Mutations in a minibinder against bacterial small ribosomal subunit protein bS18

The binder covered a mostly helical surface of bacterial small ribosomal subunit protein bS18, where a patch of leucine, alanine, isoleucine and tyrosine side chains lay beside an arginine-rich helix and loop. The starting design was a three-helix minibinder of 69 residues. All structures and effects on binding were computational judgments of a predicted interface, not measurements.

Target sequence: MAFKKKFAPRRKFCRFCADKELPIDYKRADILRDFITERGKIIARRITGTCAHHQRVLTREIKRARQMALLIYTATHSSDVKKKSIL

Starting binder sequence: PSPAERLATRMFDWAEENDPGALGRQIRLLGEHARLERDPNASPREAERVLRRMRRIGRRIHRRMERAQ

The predicted pose of the binder on its target:
Amino acid sequence: MAFKKKFAPRRKFCRFCADKELPIDYKRADILRDFITERGKIIARRITGTCAHHQRVLTREIKRARQMALLIYTATHSSDVKKKSIL
Amino acid sequence: PSPAERLATRMFDWAEENDPGALGRQIRLLGEHARLERDPNASPREAERVLRRMRRIGRRIHRRMERAQ
């Protein structure tokens, strides 16, 4: 299996330190997906170059996004079939 | 928390240990849905197809969790 895009060479800088306008936010799962593997694991700092502070924030927001993604299903499965806005 | 939120938490806890690949797929689909929601040129059908896929994956996780109980 080819991993070329998922295993970029290690970088020495944190994207979030370099670009303060780049949000770490569960509502921006389009950004967060760059920091998870296809198997759903959060990519290690040594691979992404993310600093310790931003890695903690990133981990928290990814866990929030995972729960939000499951809420898509559970909101329609429970007693209320109407979906709430979640993004 | 609502019943839907409690179930989502139970499913997340179960899937993190038992089917982390499905969680990865859900995150990627949530990201695609977020992109389509911000894109004025994207059709509502595209966004709905992503939601339907997320629901299918969620249902599979839920069934697997209940069988494993």

Each trial was built on and compared with the template, meaning the best design up to that point.

In trial 1, alanine 4 to histidine, isoleucine 27 to tyrosine and leucine 30 to tryptophan were together predicted to render the binder far less potent at binding than the template. Ala4 had made a backbone hydrogen bond to target Thr74, while Ile27 and Leu30 had covered a largely nonpolar area around target Ile36, Ala65 and Ala69. The mutant could not be placed reliably. The bulky rings may have crowded the interface, but no single mutation could be blamed.

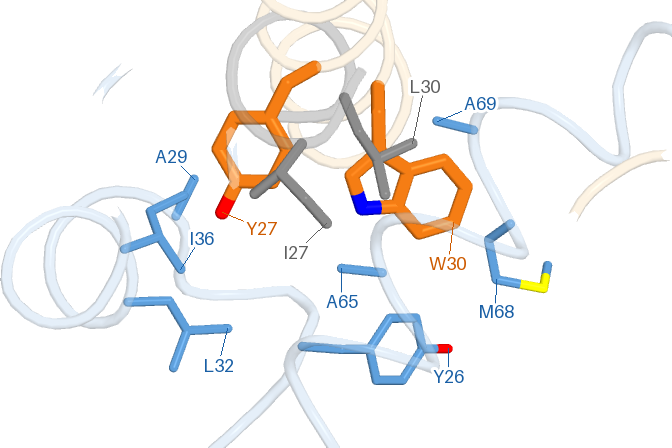
Leucine 30 to tryptophan and isoleucine 27 to tyrosine, with old side chains gray, new ones orange, and target residues including Ile36, Ala65 and Ala69 blue. Only one of the repeated predictions is pictured each time, with dashes for its possible hydrogen bonds; some don't hold up in repeat predictions, and the text doesn't count them.

In trial 2, the binder with glycine 21 to serine was expected to bind about as avidly as the template. Serine kept the main-chain hydrogen bond with target Arg39, which needs no particular side chain, and also leaned against that residue. Glycine was retained.

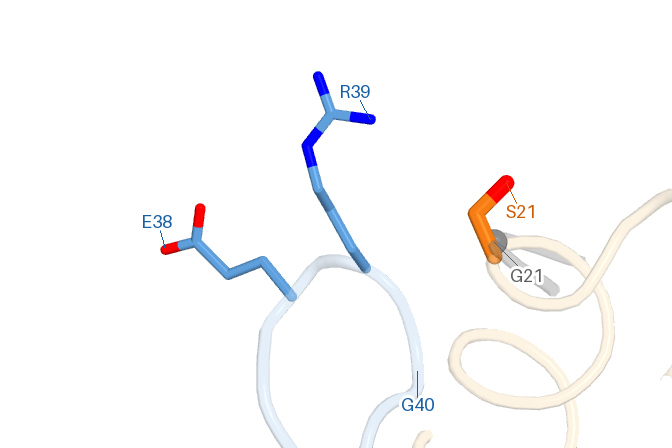
Glycine 21 to serine, beside target Glu38, Arg39 and Gly40.

In trial 3, predicted affinity following arginine 28 to glutamate turned out higher. Arg28 had hydrogen-bonded to the backbone of target Ile36 and touched Glu38. Glutamate instead formed a salt bridge with target Arg33, plausibly a better match for this basic region, although the contacts of binder Leu23, Gln26 and Leu30 also shifted. This design became the template.

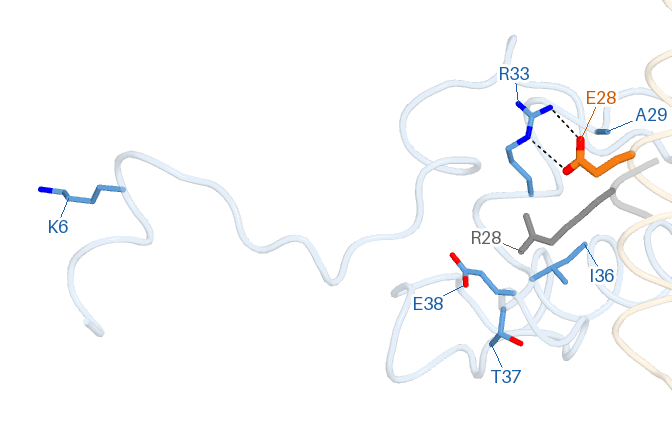
Arginine 28 to glutamate, with target Arg33, Ile36 and Glu38.

In trial 4, with methionine 54 changed to tyrosine, the target was predicted to be engaged far worse than by the template. Met54, in the third helix, had rested on target Ala69 and Ile72, and the mutant gave no dependable binding mode. A rigid ring probably could not fit where the flexible chain had.

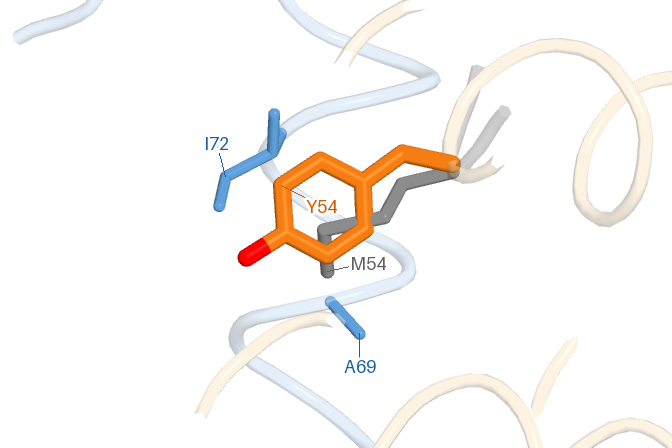
Methionine 54 to tyrosine, opposite target Ala69 and Ile72.

In trial 5, the computed effect of arginine 59 to phenylalanine on binding was about neutral. Both side chains lay against target Tyr73, suggesting that either could offer its ring an adequate surface. Arginine was kept.

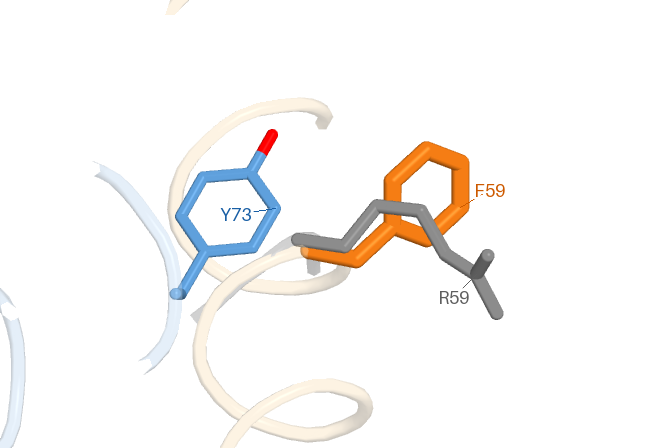
Arginine 59 to phenylalanine, next to target Tyr73.

In trial 6, isoleucine 27 to leucine was predicted to make binding less potent. Ile27 had contacted target Ile36, Ala65 and Arg66, whereas leucine met target Ala29 and Leu32, and the salt bridge from binder Glu16 to target Arg66 disappeared. Moving the side-chain branch apparently altered the fit in this template.

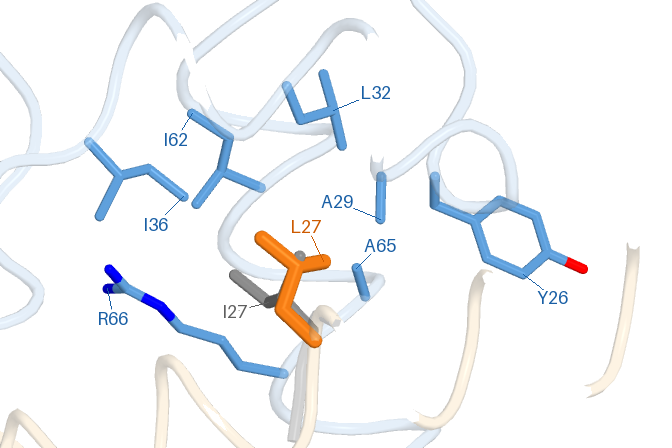
Isoleucine 27 to leucine, among target Ala29, Leu32, Ile36, Ala65 and Arg66.

In trial 7, the binder with methionine 54 to arginine was expected to bind far less avidly than the template. No trustworthy arrangement emerged to replace the methionine's contacts with target Ala69 and Ile72. Arginine is flexible but longer and charged, which likely suited this nonpolar spot poorly.

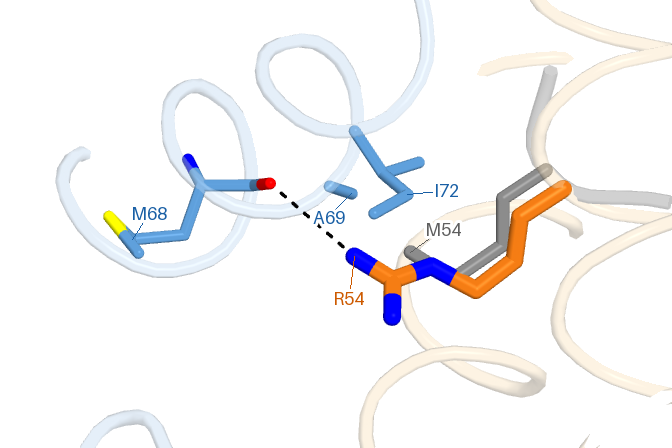
Methionine 54 to arginine, with target Met68, Ala69 and Ile72.

In trial 8, modelled affinity following proline 3 to isoleucine was essentially unchanged. Either residue only grazed target Ser78, consistent with a peripheral position, although binder Glu28 lost some close contact with target Arg33. Proline stayed.

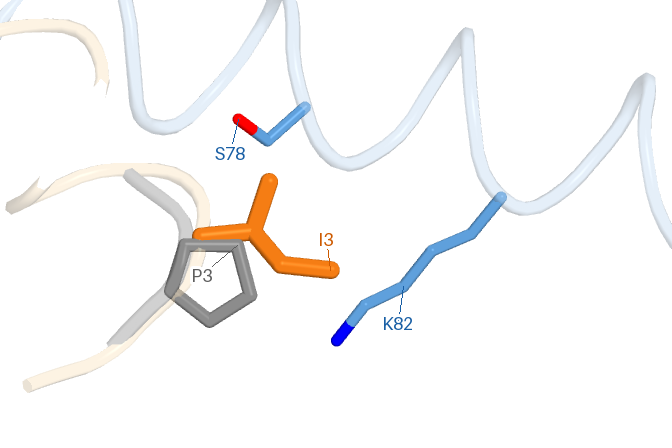
Proline 3 to isoleucine, near target Ser78 and Lys82.

In trial 9, with histidine 62 changed to leucine, predicted engagement of the target was far worse. His62 had hydrogen-bonded to target Tyr73 and nestled against both that ring and target His77. Leucine cannot make this bond, but the mutant's placement was too uncertain to show its contacts.

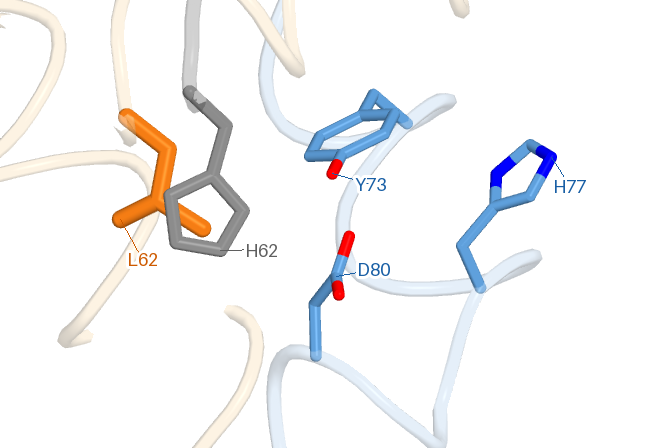
Histidine 62 to leucine, with target Tyr73, His77 and Asp80.

In trial 10, the computed effect of histidine 62 to phenylalanine was strongly detrimental. Phenylalanine still touched target Tyr73 but lost the hydrogen bond and the contact with target His77. Together with the leucine result, this suggested that neither hydrophobicity nor aromaticity could replace histidine's polar ring.

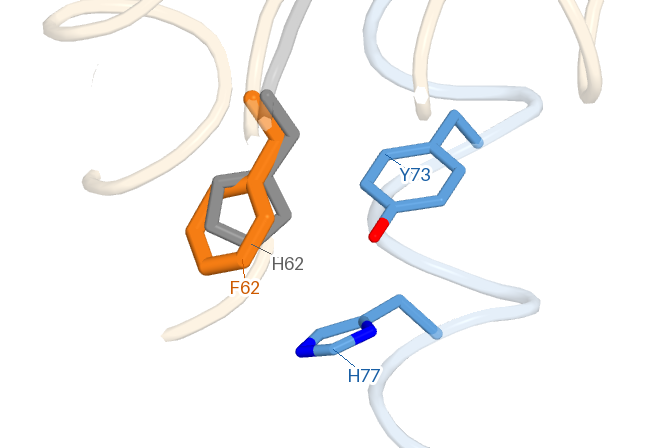
Histidine 62 to phenylalanine, beside target Tyr73 and His77.

In trial 11, leucine 23 to alanine was predicted to render the binder less potent at binding. Leu23 had lain along target Arg66, while alanine made no lasting contact. The first helix gained some contacts, but the bond from binder Gly21 to target Arg39 and the contact from binder Gln26 to target Ala69 were among those lost. The larger side chain may have helped seat the second helix.

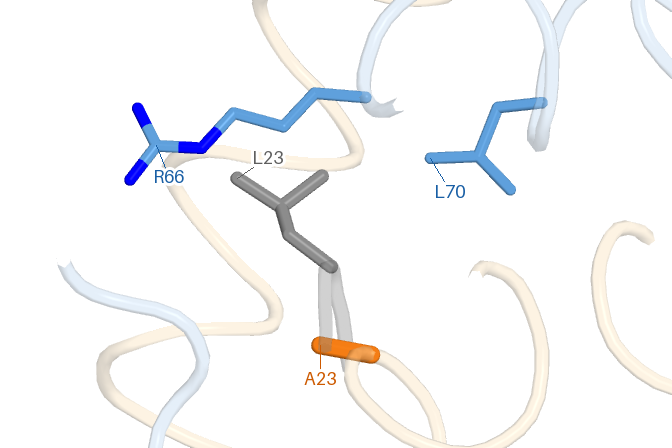
Leucine 23 to alanine, with target Arg66 and Leu70.

In trial 12, the binder with phenylalanine 12 to serine, glycine 21 to alanine and glutamate 28 to arginine was expected to bind more avidly than the template. Phe12 had pressed against target Lys63 and Arg66, whereas serine only brushed target Arg66, Gln67 and Leu70. Ala21 kept the backbone bond to target Arg39 and added contact with it, and the restored Arg28 gave up the salt bridge to target Arg33. These contacts did not readily explain the gain, and no mutation could be credited alone. All three entered the template.

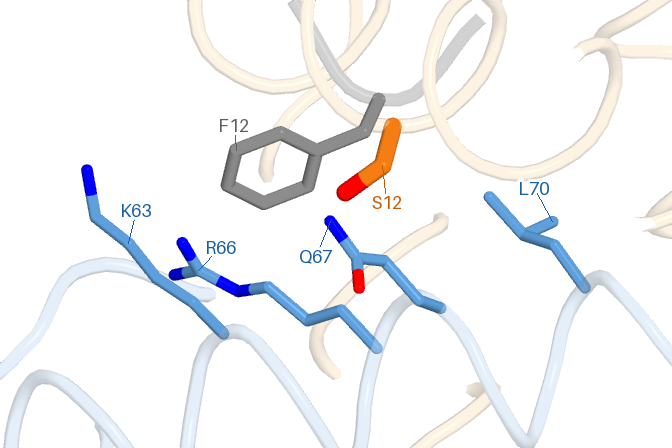
Phenylalanine 12 to serine, facing target Lys63, Arg66, Gln67 and Leu70.

In trial 13, predicted affinity following methionine 65 to tyrosine turned out higher. Neither residue at this third-helix position touched the target consistently, so the contacts left the result unexplained. Tyr65 was carried forward.

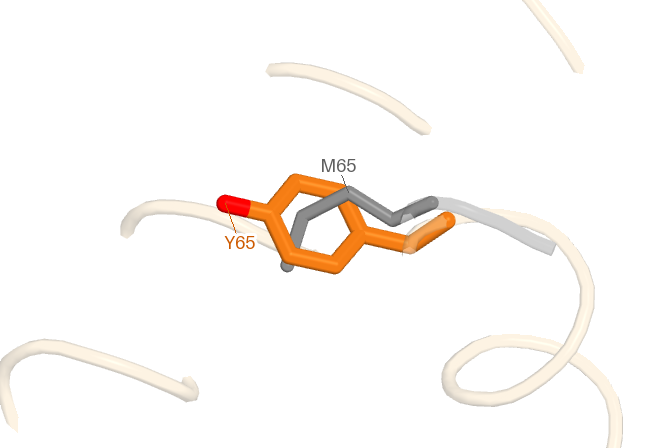
Methionine 65 to tyrosine, with no target residue close enough to be drawn.

In trial 14, with alanine 21 to leucine, leucine 23 to methionine and arginine 28 to glutamate in place, the target was predicted to be engaged about as well as by the template. Leu21 touched target Arg39 without the backbone bond, and Met23 reached target Leu70 as well as Arg66. Glu28 exchanged arginine's hydrogen bond to the backbone of target Thr37 for a salt bridge with target Arg33. Gains and losses may have cancelled, and none of the mutations was kept.

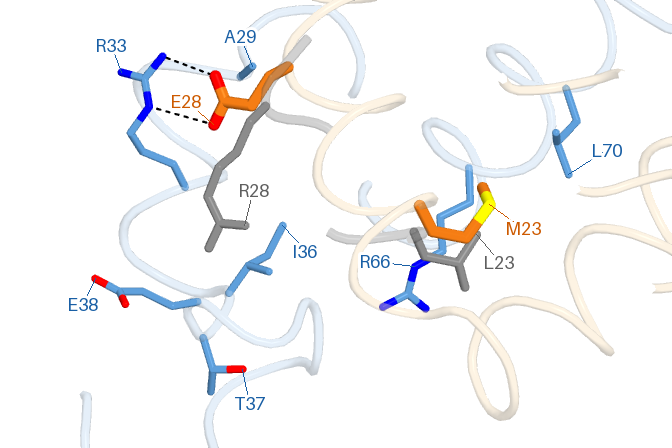
Arginine 28 to glutamate and leucine 23 to methionine, with target Arg33, Thr37, Arg66 and Leu70.

In trial 15, the combined effect of methionine 11 to leucine, isoleucine 27 to leucine and leucine 51 to methionine was computed to be about neutral. Leu11 preserved contact with target Leu70 and Tyr73, as did Met51 with target Ile72. Leu27 lost target Arg33 and Arg66 but, unlike in trial 6, stayed on Ile36 and Ala65, so its cost seemed to depend on the surrounding sequence. The template was unchanged.

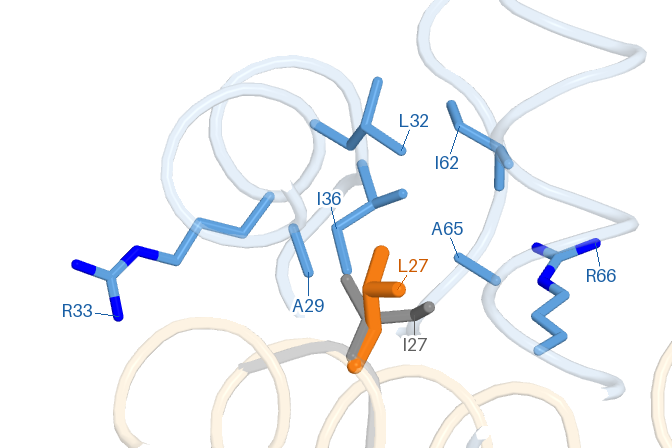
Isoleucine 27 to leucine, among target Arg33, Ile36, Ala65 and Arg66.

In trial 16, arginine 38 to asparagine was predicted to leave binding about equally potent. Binder Arg38 had formed a salt bridge with target Asp30 while lying near the positive charge of target Arg28. Asparagine made no persistent contact, perhaps removing an attraction and a repulsion together, and was not adopted.

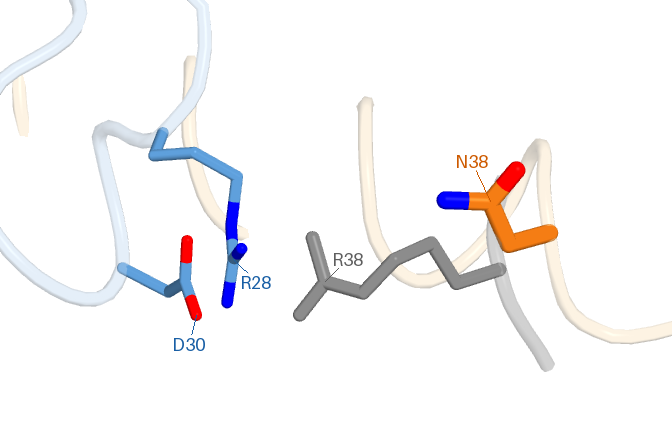
Arginine 38 to asparagine, near target Arg28 and Asp30.

In trial 17, the binder with threonine 9 to asparagine was expected to bind about as avidly as the template. Thr9 had only skimmed target Gln67, and asparagine met it more fully without evident benefit. Threonine was retained.

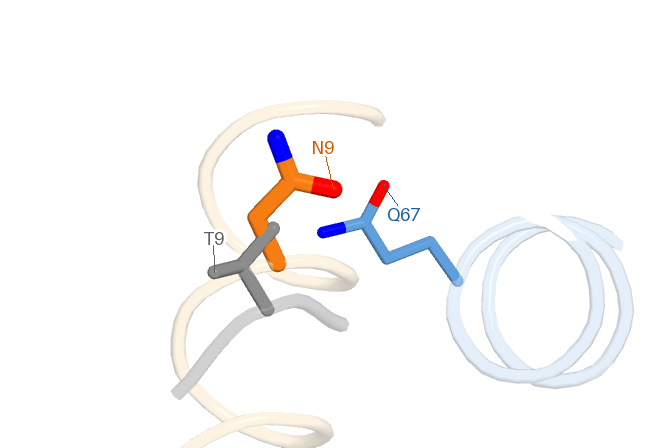
Threonine 9 to asparagine, beside target Gln67.

The best design was that of trial 13, which was predicted to bind far better than the start and had a confidently modelled interface. It carried phenylalanine 12 to serine, glycine 21 to alanine and methionine 65 to tyrosine, with position 28 returned to arginine.

Final binder sequence: PSPAERLATRMSDWAEENDPAALGRQIRLLGEHARLERDPNASPREAERVLRRMRRIGRRIHRRYERAQ

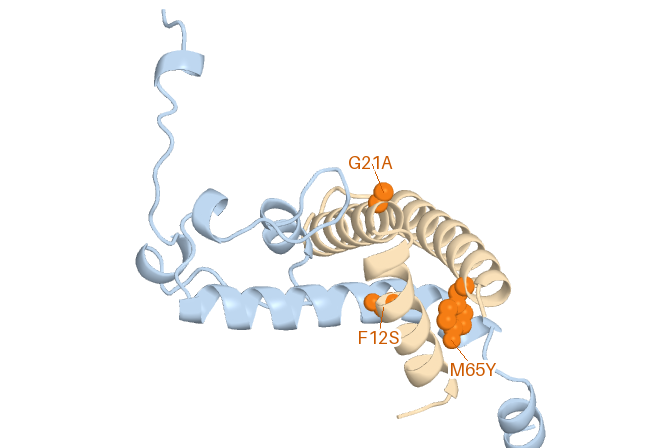
The whole final complex, with the target pale blue, the binder pale orange and the side chains that differ from the start as orange spheres.

Overall, the predictions favored moderately sized nonpolar side chains against the target's hydrophobic surface: binder Met54 on target Ala69 and Ile72, binder Ile27 on target Ile36 and Ala65, and leucine, or possibly methionine, at binder position 23 along target Arg66. Binder Met11, Leu30 and Leu51 extended this cover. The clearest polar preference was for binder His62, hydrogen-bonded to target Tyr73, while small residues at binder position 21 preserved the backbone bond to target Arg39. Ser12 and Ala21 were favored only as part of a group, Tyr65 helped without steady contact, and either charge could serve at binder position 28, depending on context.

The predictions argued against tyrosine or arginine at binder position 54, nonpolar replacements for His62, shortening Leu23 to alanine, and placing rings at positions 4, 27 and 30 together. The substitutions tried at binder positions 3, 9, 38 and 59 made little predicted difference.